# Reading an antibody interface on 3-aminobutyryl-CoA ammonia lyase

The starting design is an antibody Fv set against 3-aminobutyryl-CoA ammonia lyase from Lentzea aerocolonigenes.

Target: MTTASLRVRIGGEEGHYGGGLVDGARVLKLFGDVLTEITVRTDGDEGLLSEYTEVKFHAPVRPGDFIEARGSVVRETRLRRVVELTAHKVIAARPDKAETAAEVLAEPELVCTATATTVVPREGS

Starting design: VH: QVQLQQSGAELVKPGASVKLSCTPSGFTITFPNLQWVKQRPEQGLEWIGRIYLLTGSTKYDPKFQGKATITADTSSNTAYLQLSSLTSEDTAVYYCASFFYNSKDGSYYSYWGQGTTVTVSS VL: DIEMTQSPSSLGVSVGEKVTMSCKSSQNLFSDEDGDNQLAWYQQKPGQSPKLLIYWASYRASGVPDRFTGTGSGTDFTLTISSVKAEDLAVYYCQQTLGESYTFGAGTKLELK

Computed backbone of the complex, before any changes:
Amino acid sequence: MTTASLRVRIGGEEGHYGGGLVDGARVLKLFGDVLTEITVRTDGDEGLLSEYTEVKFHAPVRPGDFIEARGSVVRETRLRRVVELTAHKVIAARPDKAETAAEVLAEPELVCTATATTVVPREGS
Amino acid sequence: QVQLQQSGAELVKPGASVKLSCTPSGFTITFPNLQWVKQRPEQGLEWIGRIYLLTGSTKYDPKFQGKATITADTSSNTAYLQLSSLTSEDTAVYYCASFFYNSKDGSYYSYWGQGTTVTVSS
Amino acid sequence: DIEMTQSPSSLGVSVGEKVTMSCKSSQNLFSDEDGDNQLAWYQQKPGQSPKLLIYWASYRASGVPDRFTGTGSGTDFTLTISSVKAEDLAVYYCQQTLGESYTFGAGTKLELK
Repeated sequence: MTTASLRVRIGGEEGHYGGGLVDGARVLKLFGDVLTEITVRTDGDEGLLSEYTEVKFHAPVRPGDFIEARGSVVRETRLRRVVELTAHKVIAARPDKAETAAEVLAEPELVCTATATTVVPREGS
Repeated sequence: QVQLQQSGAELVKPGASVKLSCTPSGFTITFPNLQWVKQRPEQGLEWIGRIYLLTGSTKYDPKFQGKATITADTSSNTAYLQLSSLTSEDTAVYYCASFFYNSKDGSYYSYWGQGTTVTVSS
Repeated sequence: DIEMTQSPSSLGVSVGEKVTMSCKSSQNLFSDEDGDNQLAWYQQKPGQSPKLLIYWASYRASGVPDRFTGTGSGTDFTLTISSVKAEDLAVYYCQQTLGESYTFGAGTKLELK
């Protein structure tokens, strides 16, 4: 079964004034990288992202958080791969304790789920 | 050997609820999706619904809306089927199944549990 | 909902015979987006779980003997067993995987004489 994952730290330069929407866009960029790895593994090609059919943001992301994005192929047809995606906060910034404090979470916090479809090359198949 | 292991047979009374489980057995492969299928005695297969284990996303056949609830525990890669307000119509074998494409050999595989018999008897 | 109709409901055959059975859908199962017909065939022997035989209408699953062939497109599909063996006693189901619900046909029971 084809899966991929990517863990990143959200840098200070990626911060925003508390709305969360820019942070959401950062999560979608992580999903894009996970999707590309999946299609490389399944098809030897970067593939093309065709659509997201669902994207839900469950929690905000702050600078200093560590986010782990995961993808799993849940449906395969000859031309398409349907991928379920999650993003979890695994380390939370703790500015409430100190400016540079952070906490490794015992239970990762779900921050985003999505369903995406990638298309594989017809000529190369 | 890759296998889905289902919980044991259930004998229950009308009006009760039952919760069946389906877990990968004897291997390290995770199943990202699980589907549930009903088969009444001497009858055909009926698709109940499916769950994507990573997100918990579910989809049901309309006939089973309100009857069946599919859940999962992602840490154990286990799916559950809960059946509520049981009647004699719910007496059946319930199968779990999963499907995946193996990119190394280019083949599509299916895995089915052994089935769980639910008997609703007064 | 996409309805699936299988015929015949049962079929008596002798070892070595060629067998065909039909599966018809209420809607076109060819998906331009997916590039294939979203149709599978299963075999279920007495007392056993179903086993995938054919996926995407015409592709044999791993380990399935080449005497099993799926053909057809759109709304009309056929499973053919070129030379029946005693071990092929089973019920055969088609299933569509295009719609919101992945419905099965009622099955064709293969009985050996």

Numbering is sequential along each chain, without an antibody numbering scheme. Every structure and every gain, loss or tie here is computed, not measured.

Heavy-chain CDR-H2 lies on the target's strands around Val74 and Glu84, CDR-H1 covers target Met1, and CDR-H3 reaches target Thr42 and Glu76. The acidic light-chain CDR-L1 meets the target's arginine-rich stretch from Arg75 to Arg80.

## Mutant 1

Q: Is predicted binding increased, decreased or unchanged with leucine in place of light-chain Glu33?

A: Greatly decreased. Glu33 rests against target Arg80, and the mutant yields no reliable pose. This basic patch probably prefers an acid to a hydrocarbon. The starting design stays.

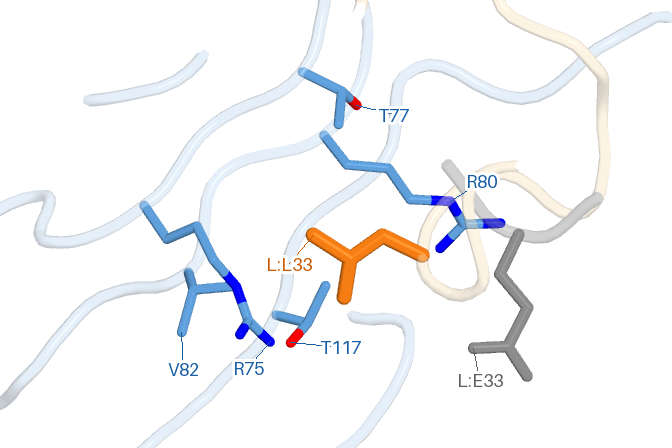
Light-chain Leu33 near target Arg75, Thr77 and Arg80, with the old side chain gray, the new one orange and target residues blue. Here and below, any dashes link polar atoms that lie close in one sampled model; a bond that most other predictions lack is treated as absent in the text.

## Mutant 2

Q: True or false: with asparagine in place of heavy-chain Ser57, valine in place of light-chain Ser31 and glutamate in place of light-chain Gly35, predicted binding is less tight.

A: False; it is tighter. Glu35 keeps the backbone hydrogen bond to target Arg78 and adds contact with Leu79 and a salt bridge to Arg122, although light-chain Asp34 loses its bridge to target Arg75. Positions 57 and 31 contribute little contact, so the added acid is a plausible but unisolated cause. All three mutations carry forward.

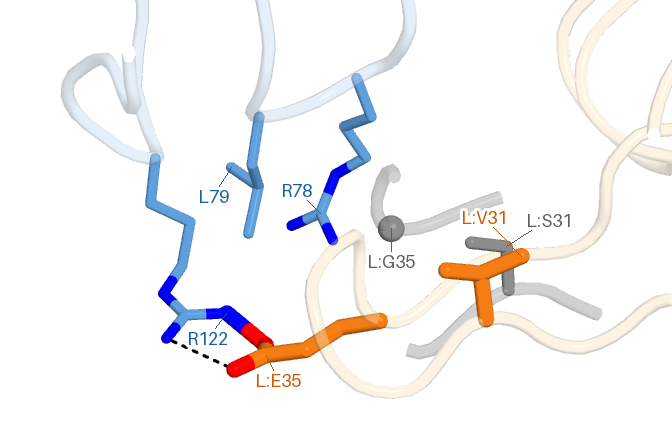
Light-chain Glu35 and Val31, with target Arg78, Leu79 and Arg122.

## Mutant 3

Q: What happens to predicted affinity with aspartate, tyrosine and tryptophan in place of heavy-chain Tyr52, Leu54 and Tyr101, plus serine in place of light-chain Glu35?

A: It falls sharply, and no dependable pose emerges. Asp52 would put an acid where a ring packs against target Val74 and Glu84, while Ser35 cannot form the salt bridge to target Arg122. Either could contribute.

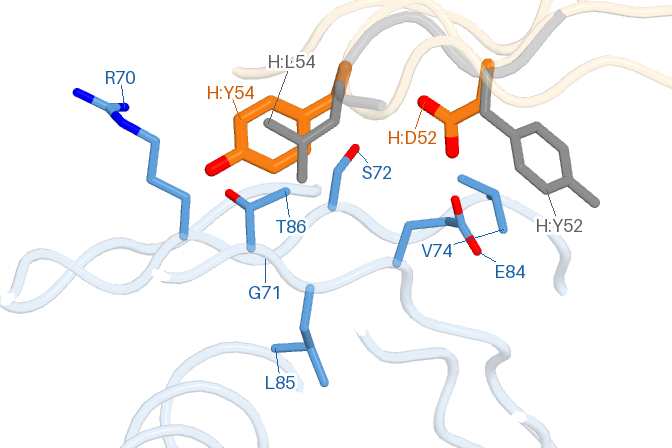
Heavy-chain Tyr54 and Asp52, overlaid on the earlier pose, with target Val74, Glu84 and Thr86.

## Mutant 4

Q: If tyrosine in place of light-chain Leu98 were the only difference from the running best, would predicted binding remain the same?

A: No, it would decrease. In CDR-L3, Leu98 grazes target Arg75, whereas tyrosine finds no lasting contact. That small difference does not readily explain the loss.

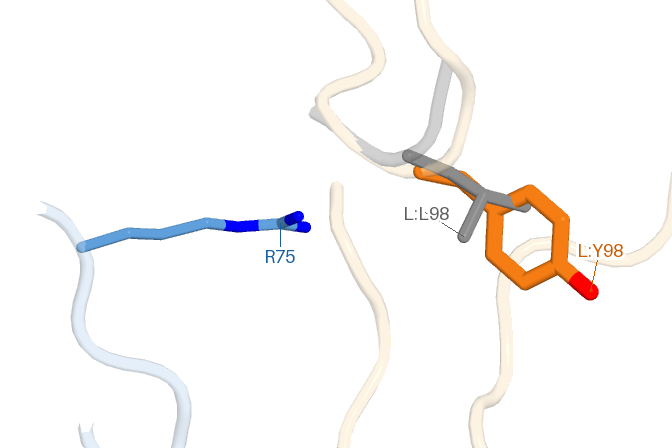
Light-chain Tyr98 and target Arg75.

## Mutant 5

Q: Do leucine, tyrosine and glutamine in place of heavy-chain Tyr52, Leu54 and Tyr108 make a weaker predicted binder?

A: Yes, much weaker. Leu52 keeps target Val74 but loses Glu84. Tyr54 gains a backbone hydrogen bond to target Glu84 but gives up Gly71, Ser72 and Thr86. Position 108 still only brushes target Glu76. Poorer packing on the strands may be responsible.

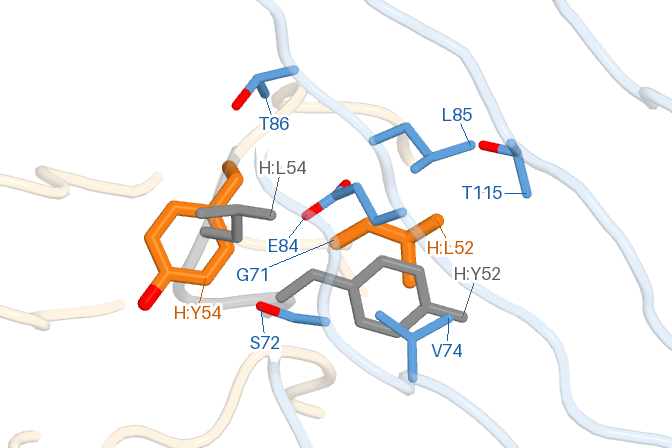
Heavy-chain Tyr54 and Leu52, with target Gly71, Val74, Glu84 and Thr86.

## Mutant 6

Q: Does proline in place of light-chain Ser101 give better predicted affinity than the running best has?

A: Yes, better. Neither residue holds a contact with the target, so the effect seems indirect, perhaps a stiffening of CDR-L3. Elsewhere, heavy-chain Asn57 gains a hydrogen bond to target Glu54. The proline carries forward.

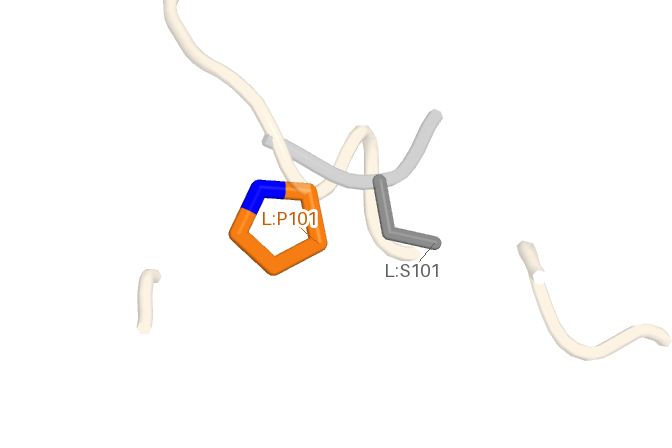
Light-chain Pro101, with no target residue near enough to draw.

## Mutant 7

Q: Classify the predicted effect on binding of phenylalanine, tryptophan and histidine in place of heavy-chain Tyr52, Asn57 and Tyr108, plus isoleucine in place of light-chain Thr97.

A: Decreased. Phe52, His108 and Ile97 preserve the old contacts. Trp57 trades the hydrogen bond to target Glu54 for broad packing that includes Lys56, Glu84 and Thr113. More contact is not enough here, possibly because a bulky ring suits this charged surface poorly.

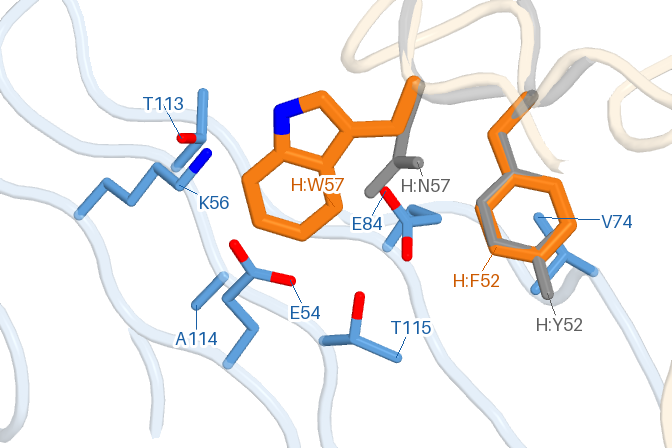
Heavy-chain Trp57 and Phe52, with target Glu54, Lys56, Val74 and Glu84.

## Mutant 8

Q: True or false: arginine and tyrosine in place of heavy-chain Tyr52 and Leu54, plus tyrosine and histidine in place of light-chain Val31 and Glu33, loosen predicted binding.

A: True, and by a lot; the mutant cannot be placed with confidence. It alters both strand-packing residues and removes the acid that hydrogen-bonds to target Ser50 beside Arg80, so blame cannot be assigned.

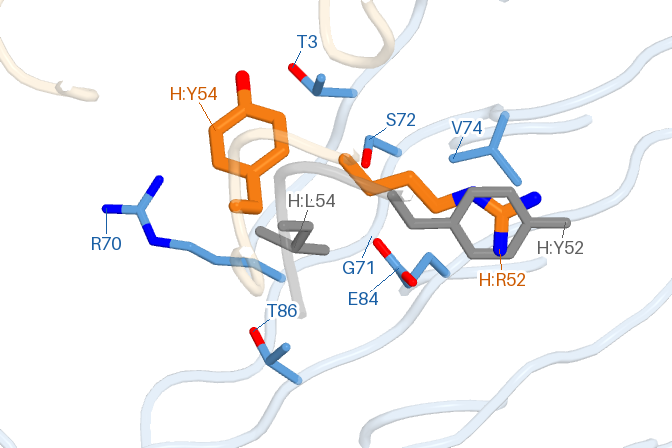
Heavy-chain Tyr54 and Arg52, with target Arg70, Val74, Glu84 and Thr86.

## Mutant 9

Q: How does predicted affinity respond to tryptophan and tyrosine in place of heavy-chain Pro32 and Thr55, plus serine and glutamine in place of light-chain Asp34 and Thr97?

A: It drops steeply, leaving the pose uncertain. Asp34 hydrogen-bonds to target Thr77 and the Leu79 backbone and pairs with Arg80, a network serine is unlikely to sustain. The large rings may also crowd the target where Pro32 meets Met1 and Thr55 bonds to Glu84.

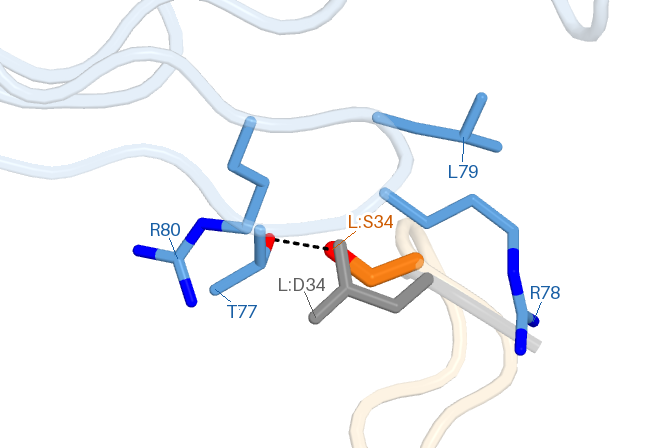
Light-chain Ser34, with target Thr77, Arg78, Leu79 and Arg80.

## Mutant 10

Q: With valine, serine and arginine in place of heavy-chain Tyr52, Thr55 and Tyr101, would predicted binding remain the same?

A: No, it would decrease. Arg101 forms salt bridges with target Asp43 and Glu76 but sits near the like-charged Arg81, which Tyr101 packs against. Val52 loses target Val74, and Ser55 keeps its bond to Glu84 but sheds its packing. Repulsion and lost packing may outweigh the new bridges.

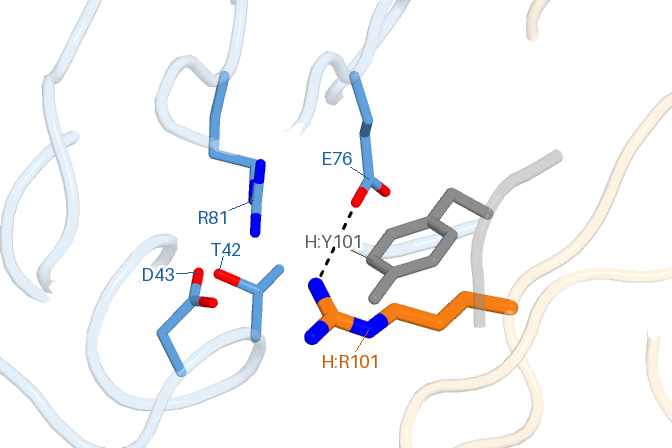
Heavy-chain Arg101, with target Thr42, Asp43, Glu76 and Arg81.

## Mutant 11

Q: Do phenylalanine and arginine in place of heavy-chain Tyr101 and Tyr108, plus methionine and isoleucine in place of light-chain Gln38 and Thr97, make a weaker predicted binder?

A: No, a stronger one. Arg108 turns a glancing contact with target Glu76 into a salt bridge, a plausible but unisolated source of the gain. Phe101 still packs against Glu76 but leaves Arg81. Met38 loses the hydrogen bond to target Arg75, while Ile97 keeps its own through the backbone. All four carry forward.

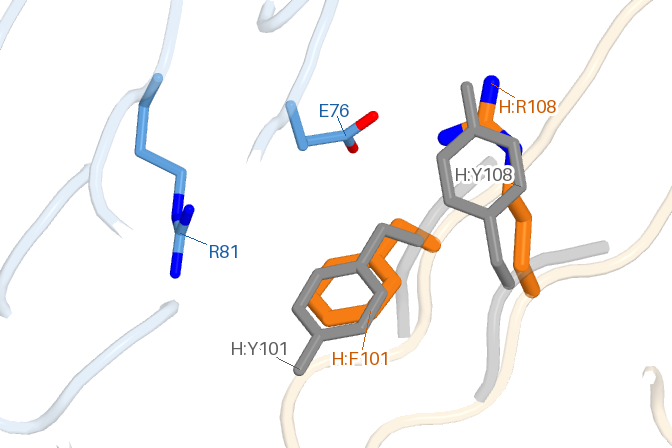
Heavy-chain Phe101 and Arg108, with target Glu76 and Arg81.

## Mutant 12

Q: Do tyrosine and threonine in place of heavy-chain Phe31 and Ser103, plus lysine in place of light-chain Tyr102, give better predicted affinity?

A: No, far poorer, with no trustworthy pose. Lys102 would put a positive charge where tyrosine hydrogen-bonds to target Arg75. Threonine's extra methyl might also disturb the bond that Ser103 makes to the target's Thr42 backbone.

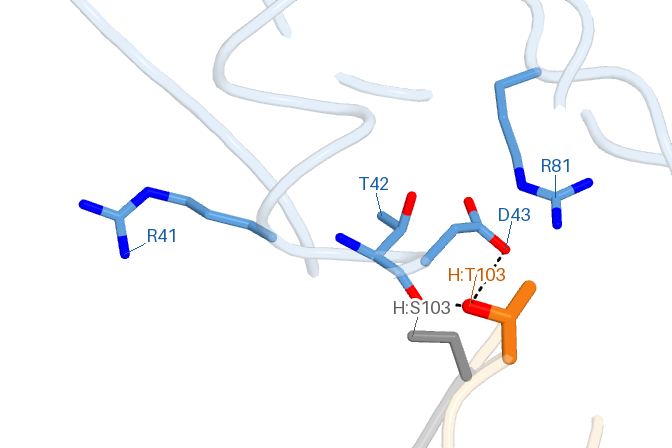
Heavy-chain Thr103, with target Arg41, Thr42, Asp43 and Arg81.

## Mutant 13

Q: Is predicted binding increased, decreased or unchanged with glutamate and asparagine in place of heavy-chain Pro32 and Phe100, plus lysine in place of light-chain Tyr59?

A: Decreased. Glu32 shifts to target Ser72, and both heavy-chain positions lose Met1, which probably prefers nonpolar neighbours. Lys59 also forfeits the hydrogen bond to target Arg78.

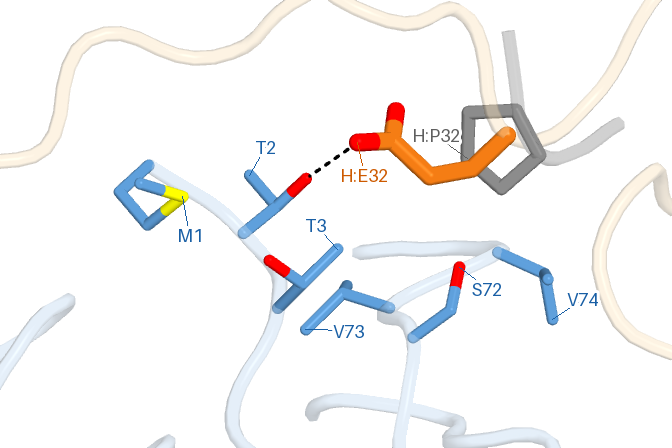
Heavy-chain Glu32, with target Met1, Ser72 and Val73.

## Mutant 14

Q: True or false: leucine and glutamine in place of heavy-chain Pro32 and Leu54, plus tryptophan and glutamine in place of light-chain Asp34 and Met38, loosen predicted binding.

A: True, markedly, and no convincing pose remains. Gln38 merely restores the original residue. Likelier causes are losing Asp34's bonds to the target's Thr77 and Leu79, or disturbing the packing of Leu54 and Pro32.

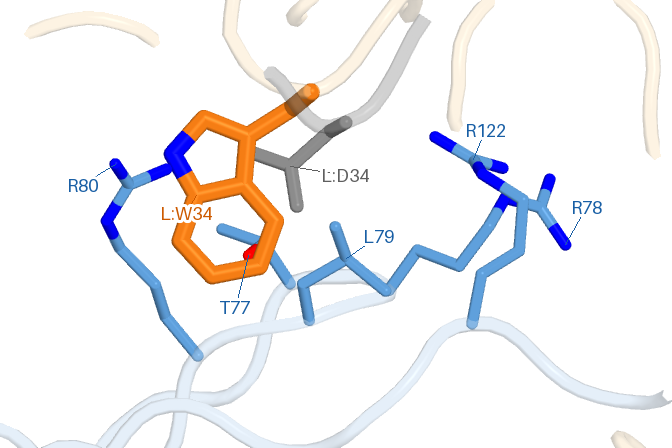
Light-chain Trp34, overlaid on the earlier pose, with target Thr77, Arg78, Leu79 and Arg122.

## What the target wants

The best design is mutant 11, which includes the mutations of mutants 2 and 6. Its predicted binding far exceeds the starting design's, and its interface is modelled with moderate confidence.

Final design: VH: QVQLQQSGAELVKPGASVKLSCTPSGFTITFPNLQWVKQRPEQGLEWIGRIYLLTGNTKYDPKFQGKATITADTSSNTAYLQLSSLTSEDTAVYYCASFFFNSKDGSRYSYWGQGTTVTVSS VL: DIEMTQSPSSLGVSVGEKVTMSCKSSQNLFVDEDEDNMLAWYQQKPGQSPKLLIYWASYRASGVPDRFTGTGSGTDFTLTISSVKAEDLAVYYCQQILGEPYTFGAGTKLELK

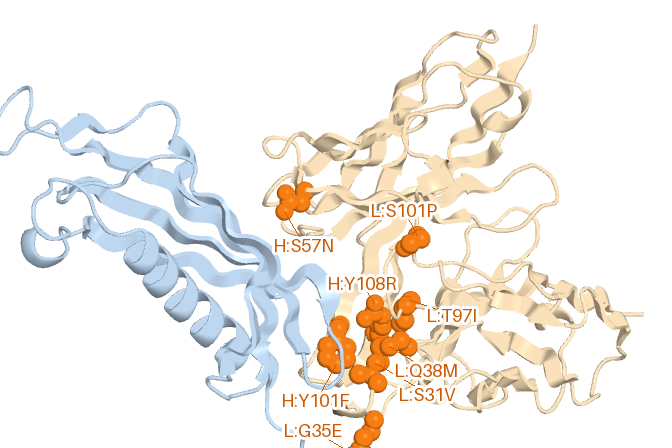
The final complex, with the target pale blue, the binder pale orange and side chains that differ from the start as orange spheres.

The predictions favor acids at light-chain positions 33 to 36, facing target Arg78, Arg80 and Arg122, with light-chain Tyr59 and Tyr102 hydrogen-bonding to target Arg78 and Arg75. Light-chain Pro101 appears to help indirectly.

On the heavy chain, they favor Tyr52, Leu54 and Thr55 against the strands around target Glu84, and nonpolar Pro32 and Phe100 against target Met1. Target Glu76 suits a ring at heavy-chain 101 and arginine at 108.

They disfavor leucine at light-chain 33 and tyrosine at light-chain 98. With less certainty, since these mutations come only in groups, they also argue against replacing light-chain Asp34 or heavy-chain Pro32, Tyr52 or Leu54, and against placing positive charges beside the target's arginines.